Minibinder variants against bacterial tRNA-specific adenosine deaminase

Target sequence: MSQFEKDQYFMELAISEAEKAVLIDEVPVGAVLLLGDKVLSTAHNARISTFDPTGHAEILAIRKAAQTIKNYRLTGASLYVTVEPCPMCFGAIMEARVTEVVFSVREPRSGVMGSLYDLQNDPRWSHKIIVREGILDGPVQELLRNFFLKKRLGPQDHL

Starting binder: MEEELLRMRDEVADLPGGAALAKSVREFIASKGSSPETRERILRIIAWYYEFYAYFPDYGDLF

The two are predicted to dock like this:
Amino acid sequence: MSQFEKDQYFMELAISEAEKAVLIDEVPVGAVLLLGDKVLSTAHNARISTFDPTGHAEILAIRKAAQTIKNYRLTGASLYVTVEPCPMCFGAIMEARVTEVVFSVREPRSGVMGSLYDLQNDPRWSHKIIVREGILDGPVQELLRNFFLKKRLGPQDHL
Amino acid sequence: MEEELLRMRDEVADLPGGAALAKSVREFIASKGSSPETRERILRIIAWYYEFYAYFPDYGDLF
């Protein structure tokens, strides 16, 4: 299976996680973390529902994977996430020694892997990350569009 | 000359958060890289930035 076909497969899993976040009125960001060919964890955004400002899909996926293997270092792991990581998540990715990050759409206001910055390319980091982007960006864009249009039109909670 | 790429470079430079993307466009032009795949990817990212700022002015507040 080509790298492109693998990236599509795992990004589809991340999208499925993001869709679960919609059901609980969370921003639809999903993440899948794998080591070798094994999925170690899946997660979706869960800030509002858990009162946790750090409850981004990436953070939760990293925490779950670390617990599964009983190690805070996830060297060799690949992280698939539907939206470009923010500064907090980039820091967690670096601390966990994640080797690859694959994301779908950019986040222009807070993304640091091609939007505000491209932090992965700063040569001062001792840990290097391979980055791929744009995988299944159409479906992810539509998911985000639909979620935010509903929020913009106002929830039924005023009735 | 790739007039469309030069126009995109100028347009992206005016968008909030577009500086890294504008740099990528300049590097693509400077390398004489003409990969249709890279060009198409850059165009899709630019289109997404415009949609992002046109439809989701408060989007960052929800993230």

Every structure and binding outcome described here was predicted by computation, and none was measured.

1. The starting binder served as the first reference, and the mutations W48->T and P57->T reduced its predicted binding. W48 had rested against target V105, Q141 and L144 and hydrogen-bonded to the R106 backbone, while the backbone of P57 had bonded to target R109. The mutant could not be placed reliably, so neither mutation could be singled out.

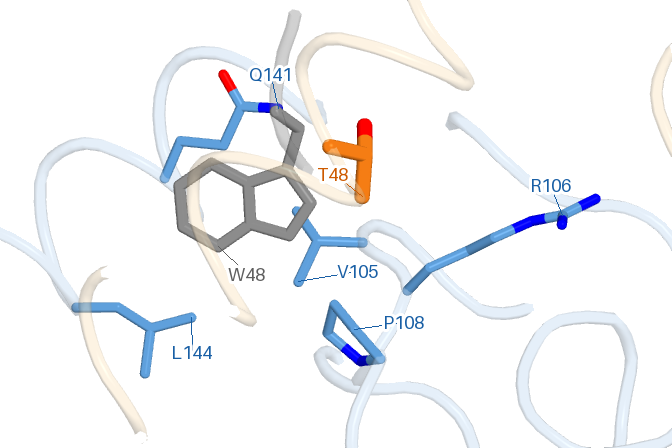
W48->T overlaid on the reference pose, with the old side chain in gray, the new one in orange, and target V105, R106, Q141 and L144 in blue. Dashes in these pictures mark polar contacts in a single prediction; a bond that most other predictions lack is treated as absent in the text.

2. R41->I, F52->L and Y53->L made a much poorer predicted binder. R41 had only grazed target E133, but the rings of F52 and Y53, on helix 3, had both covered target P108 and R109. Shrinking the two together may have removed too much packing from that loop, although there was no dependable pose to check.

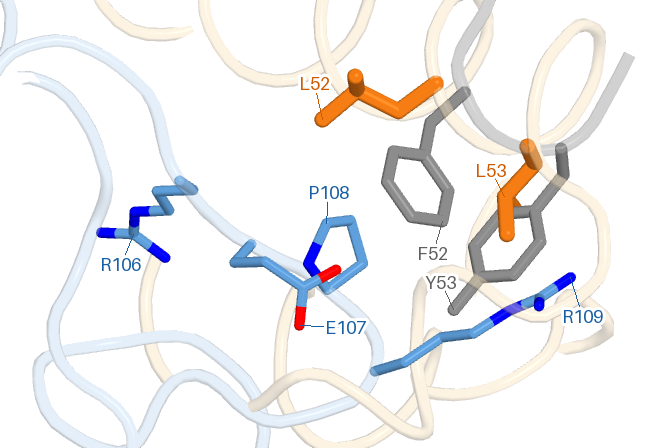
F52->L and Y53->L overlaid on the reference pose, beside target P108 and R109.

3. The combination of E51->Q, F52->K and Y59->T was strongly disfavored by the calculation. In the reference, E51 formed a salt bridge with target R145, F52 lay against target P108 and R109, and Y59 against target L144 and F148. No clear binding mode emerged for the mutant. Removing two aromatic rings and putting a lysine near an arginine were both plausible costs.

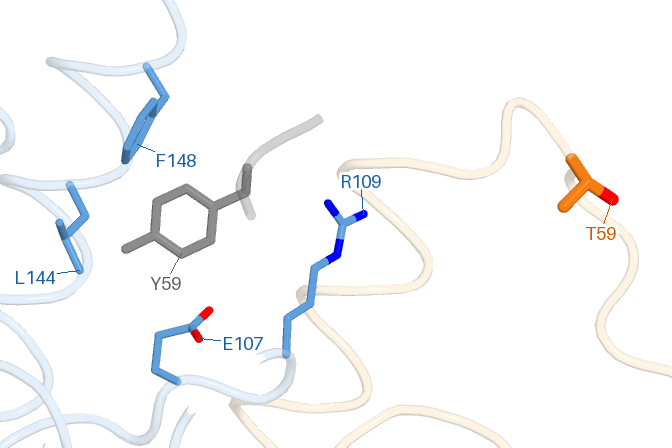
Y59->T overlaid on the reference pose, with target E107, R109, L144 and F148.

4. With W48->S and E51->Q, predicted binding was essentially unchanged, and the reference was kept. Serine replaced the broad contacts of the tryptophan with a hydrogen bond to target Q141, and Q51 lost the salt bridge to target R145. Helix 2 may have compensated: binder A20 reached target P108, and binder K23 engaged the target's G114 backbone and D118.

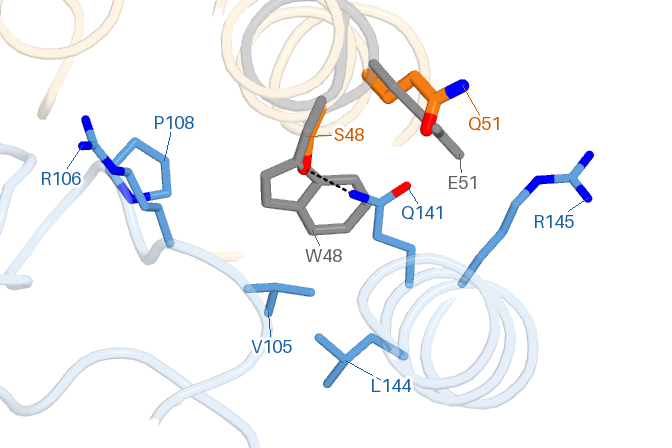
W48->S and E51->Q, with target V105, Q141, L144 and R145.

5. E51->N, F52->M and L62->A greatly improved predicted binding, and this mutant became the reference. N51 gave up the salt bridge to target R145, M52 kept target P108 but not R109, and A62 kept target R47 and F148 but not K151. The binder also shifted, bringing its P16, A20 and K23 to target R109, P108 and G114, respectively, while Y53 left target P108 and P57 left target R109. Since the mutated residues only lost contacts, the gain may have come from the new seating.

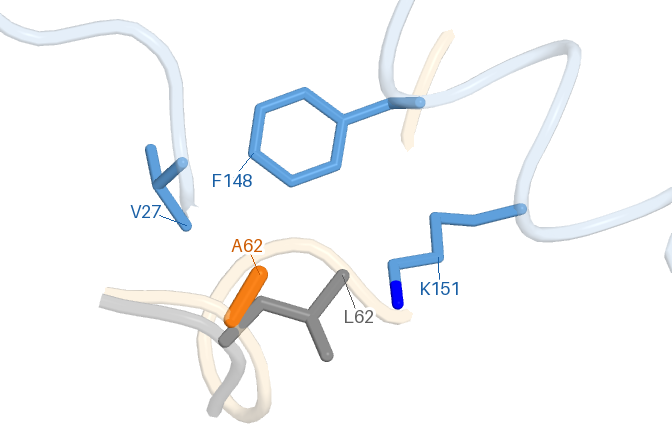
L62->A, with target V27, F148 and K151.

6. Predicted binding fell sharply with P16->D, A20->Q and G60->Y. P16 had leaned on target R109, which G60 only brushed, and A20 had fitted against target P108 and S115. The mutant's position on the target was uncertain. Larger side chains in place of alanine and glycine may have crowded the target loop, but that could not be separated from the loss of the proline.

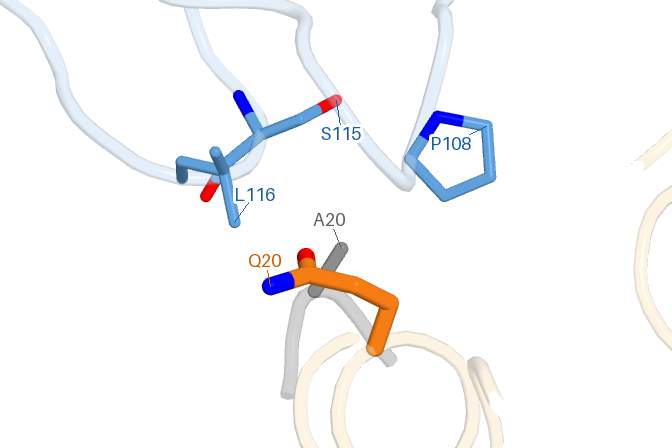
A20->Q, with target P108, S115 and L116.

7. Y53->L and Y55->E, both on helix 3, gave a much better predicted binder and were carried forward in the reference. Y53 had lacked a stable partner, whereas leucine settled against target P108. Glutamate at 55 turned simple packing against target R145 into a salt bridge. Binder N51 also gained a hydrogen bond to that arginine, and M52 reached target F148. The nonpolar fit, the charge pairing or both could have contributed.

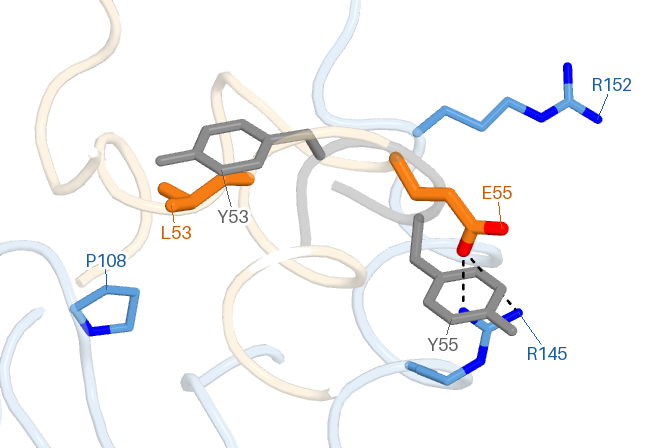
Y55->E and Y53->L, with target P108, R145 and R152.

8. The mutant carrying K23->R, Y49->Q and E55->L was a poorer predicted binder. R23 kept the salt bridge to target D118 and added contacts with S115 and Y117, while Q49 held target P108 and S115 but released R106. L55 made a backbone hydrogen bond to target R152 but could not pair with R145, which binder N51 also left. Losing both polar links to that arginine was one possible cause.

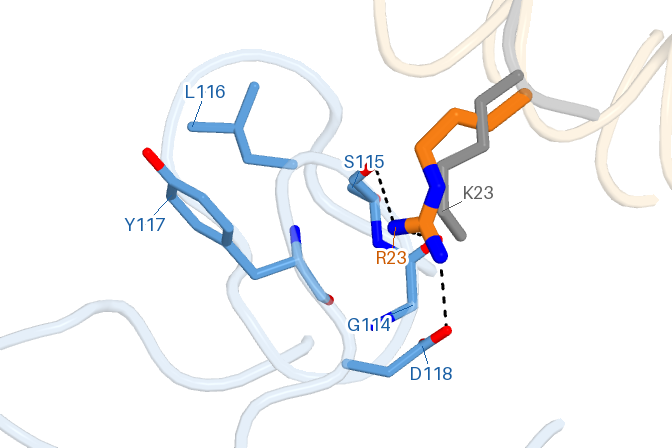
K23->R, with target G114, S115, Y117 and D118.

9. Y49->A with L53->K greatly reduced predicted binding. Alanine still touched target R106 and P108, but lacked the tyrosine's hydrogen bonds to R106 and S115. K53 remained on target P108, bringing a charge to a nonpolar contact, and binder N51 lost target R145. Either mutation could have weakened the fit against the target's loops.

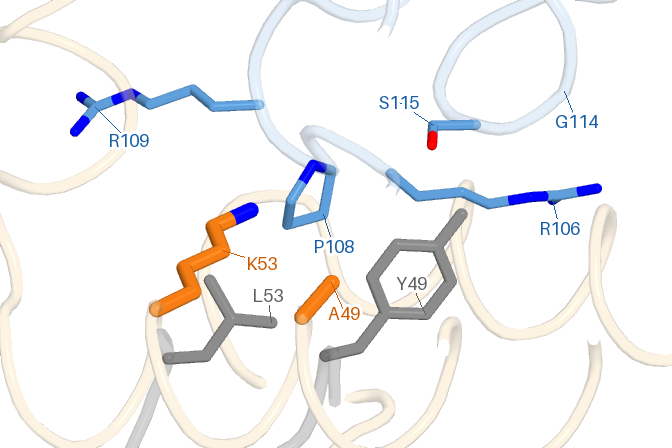
Y49->A and L53->K, with target R106, P108 and S115.

10. E55->Y and F56->G were heavily disfavored by the calculation. Y55 lay against target F148 and R152 instead of forming the salt bridge with R145. F56, just past helix 3, had covered target R145, F148 and L149, whereas glycine merely skimmed R109. Binder N51 and M52 also lost contacts with the same target helix, suggesting that this whole edge had loosened.

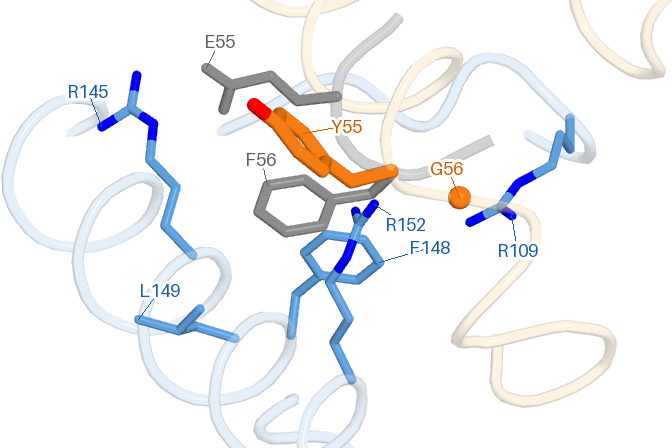
F56->G and E55->Y, with target R145, F148, L149 and R152.

11. K23->H and R44->I produced a far poorer predicted binder. K23 had bonded to the target's G114 backbone and paired with D118, and R44 had paired with target D137. Neither replacement held a lasting contact, and binder N51 and M52 lost target R145 and F148, respectively. The two aspartates probably suited long, positively charged partners, though the mutations were not tested separately.

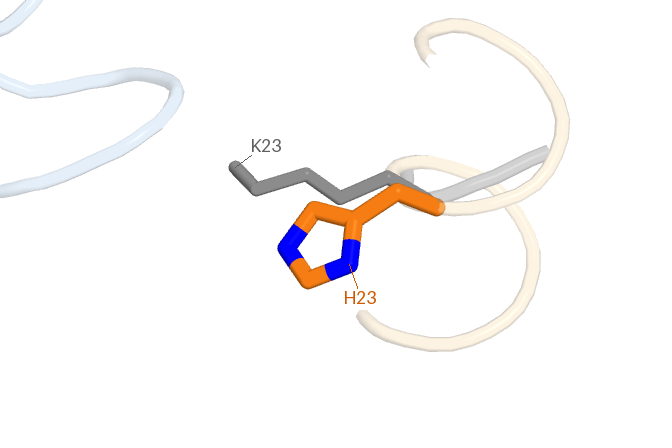
K23->H, with the old binder overlaid on the new pose and no target residue near enough to draw.

12. After R26->A, N51->E and A62->P, predicted binding was much reduced. Position 26 had no persistent target contact before or after. E51 formed a salt bridge with target R145, and P62 kept the backbone bond to target R47 while adding packing against E107 and F148. These local changes did not explain the drop. The pose did move, however, taking binder P16 off target R109 and binder A20 off target P108.

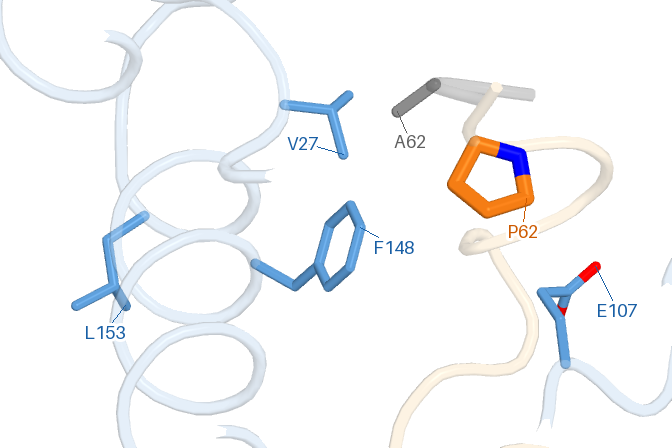
A62->P, with target V27, E107, F148 and L153.

13. I45->Y, Y49->W and Y59->L left a much poorer predicted binder. Y45 stayed against target R106, but W49 retained only target P108, losing the hydrogen bonds to R106 and S115. L59 still met target R109 and F148 but no longer reached E107 or P108, and binder W48 lost its bond to the target R106 backbone. The lost hydrogen bonds and packing may have outweighed new salt bridges from binder E27 and R41 to target R106 and E133, respectively.

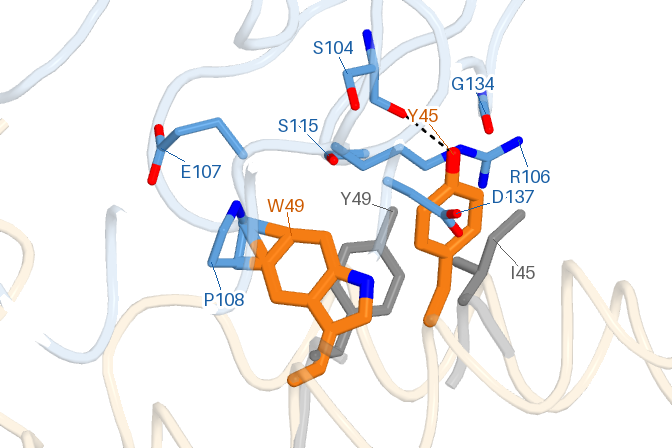
Y49->W and I45->Y, with target R106, P108, S115 and D137.

14. W48->F, E55->L and F56->Y cut predicted binding substantially. F48 kept target V105 and Q141 but lost L144 and, lacking the indole NH, could not bond to the R106 backbone. L55 lost the salt bridge to target R145, and Y56 made only glancing contacts where phenylalanine had covered target R145, F148 and L149. All three mutations thinned contact with one target helix, which probably mattered in combination.

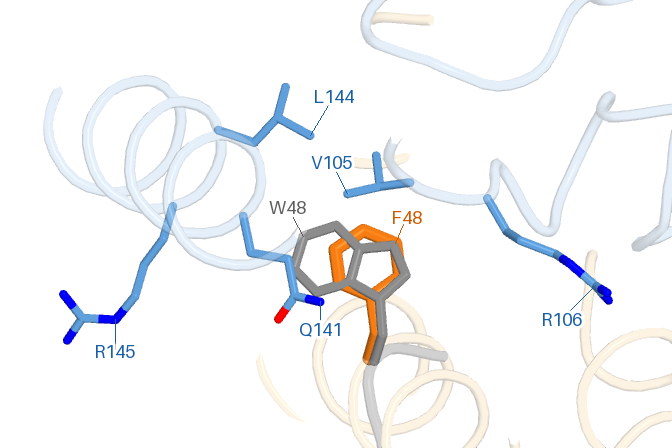
W48->F, with target V105, R106, Q141 and L144.

15. The pair Y49->I and A62->P was strongly disfavored by the calculation. Y49 had hydrogen-bonded to target R106 and S115, and the A62 backbone to target R47. No trustworthy pose was obtained for the mutant. An isoleucine side chain cannot form hydrogen bonds, and proline, also present in mutant 12, may have restricted the binder's tail.

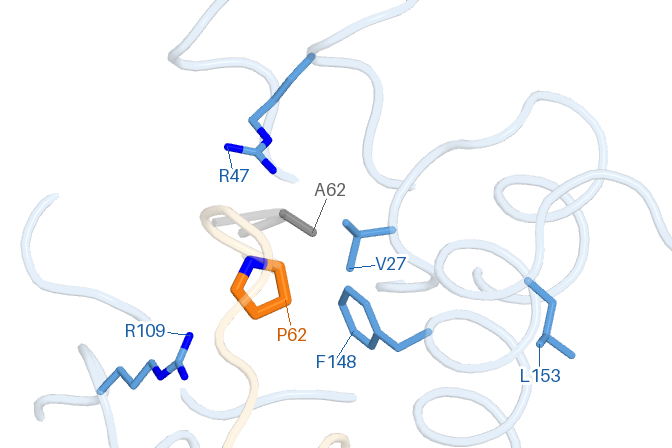
A62->P, with target V27, R47, R109 and F148.

16. Y49->Q and N51->E improved predicted binding, making this mutant the reference. Q49 released target R106 but preserved packing against P108 and the hydrogen bond to S115. E51 took over the salt bridge to target R145 from binder E55, and M52 regained target P108. Each mutation had appeared in a disfavored mutant (8 and 12), so the accompanying changes evidently mattered. Unlike mutant 8, this one kept an acidic partner for target R145.

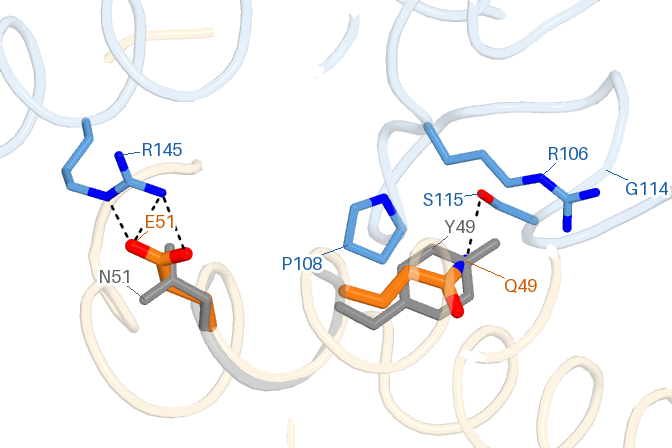
Y49->Q and N51->E, with target R106, P108, S115 and R145.

17. With A20->R and F56->Q, predicted binding dropped steeply. R20 reached the target's S115 backbone and D118, but no longer sat against P108, and binder K23 lost its bond to target G114. Q56 touched target F148 and hydrogen-bonded to R152, giving up the ring's packing against R145 and L149. The new polar contacts apparently did not make up for the close nonpolar fit.

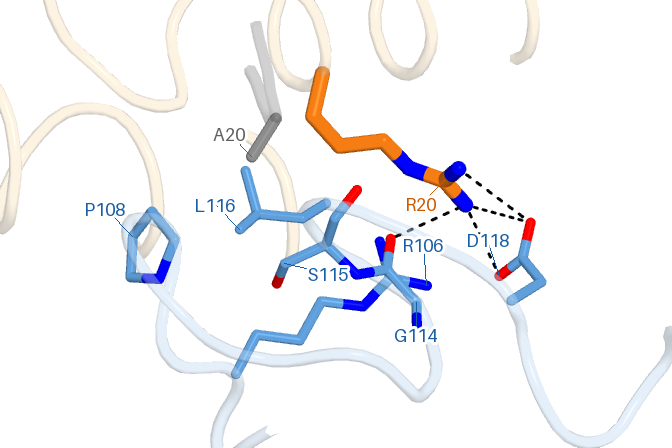
A20->R, with target P108, G114, S115 and D118.

18. S24->T, Q49->M and A62->E left predicted binding about the same and were not carried forward. Position 24 remained at the fringe of the interface. M49 lay against target R106, P108 and S115 without the glutamine's hydrogen bond, and binder M52 lost target P108. E62 kept the backbone bond to target R47 and added packing against F148 and a salt bridge to K151. The gains and losses may have cancelled.

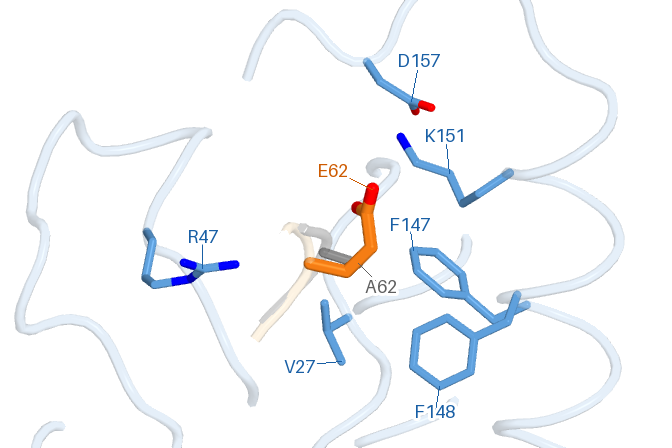
A62->E, with target R47, F148 and K151.

19. W48->Y and E51->D yielded a far poorer predicted binder. Like phenylalanine before it, Y48 kept target V105 and Q141 but lost L144 and the bond to the R106 backbone. D51 still paired with target R145, yet binder Q49 lost target P108 and S115, and binder M52 also left P108. The different ring or the shorter acid may have drawn helix 3 away from those loops.

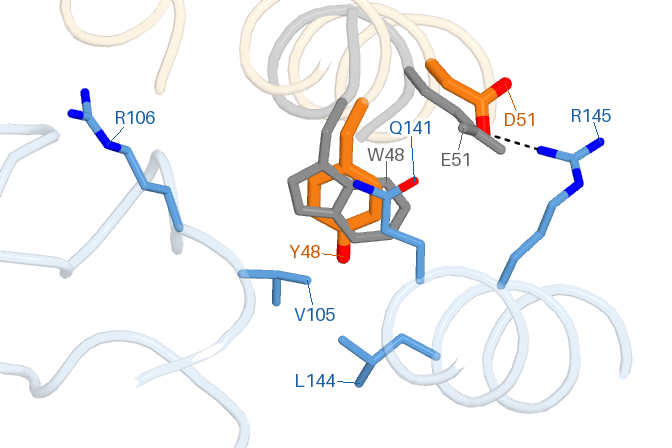
W48->Y and E51->D, with target V105, R106, Q141, L144 and R145.

The best design overall was mutant 16, a far better predicted binder than the start, with a confidently modelled interface. It carried Y49->Q, F52->M, Y53->L, Y55->E and L62->A, with position 51 back at its original glutamate.

Final binder: MEEELLRMRDEVADLPGGAALAKSVREFIASKGSSPETRERILRIIAWQYEMLAEFPDYGDAF

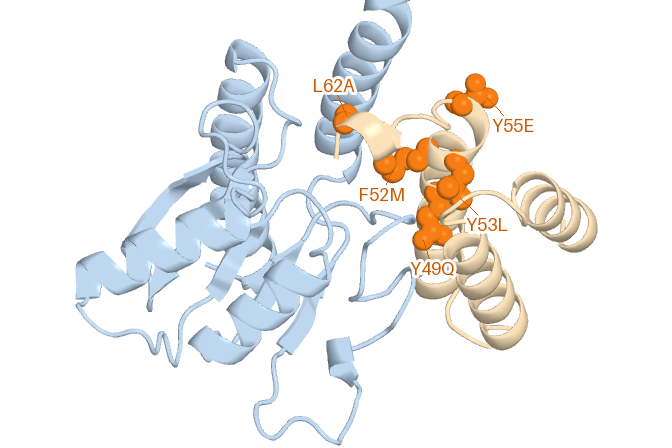
The whole final complex, with the target in pale blue, the binder in pale orange and the side chains that differ from the start as orange spheres.

Taken together, the predictions favored nonpolar coverage of two target surfaces, the loop around P108 and the helix bearing L144 and F148. On the binder, a small A20 and aliphatic M52 and L53 fitted the loop, F56 covered the helix, and W48 and Y59 spanned the two with rings that also made hydrogen bonds. Binder F63 lay against target V27, V83, E107 and F148, and the tail held target R47 through its backbone, with alanine or glutamate both accommodated at 62.

Around this packing, the favored designs matched charges: binder K23 with target D118, binder R44 with target D137, and a glutamate at binder position 51 or 55 with target R145, although that last pairing was dispensable in mutants 4 and 5. Binder position 49 accepted tyrosine, glutamine or methionine, each of which reached both target P108 and S115.

The calculation disfavored mutants with bulky residues at binder position 20, lysine at 52 or 53, proline at 62, alanine, isoleucine or tryptophan at 49, replacements for F56 or Y59, or joint loss of K23 and R44. Tryptophan was the safest choice at 48, though serine was tolerated in one combination. Every mutant carried several mutations, so these preferences were inferred from combinations and not established one residue at a time.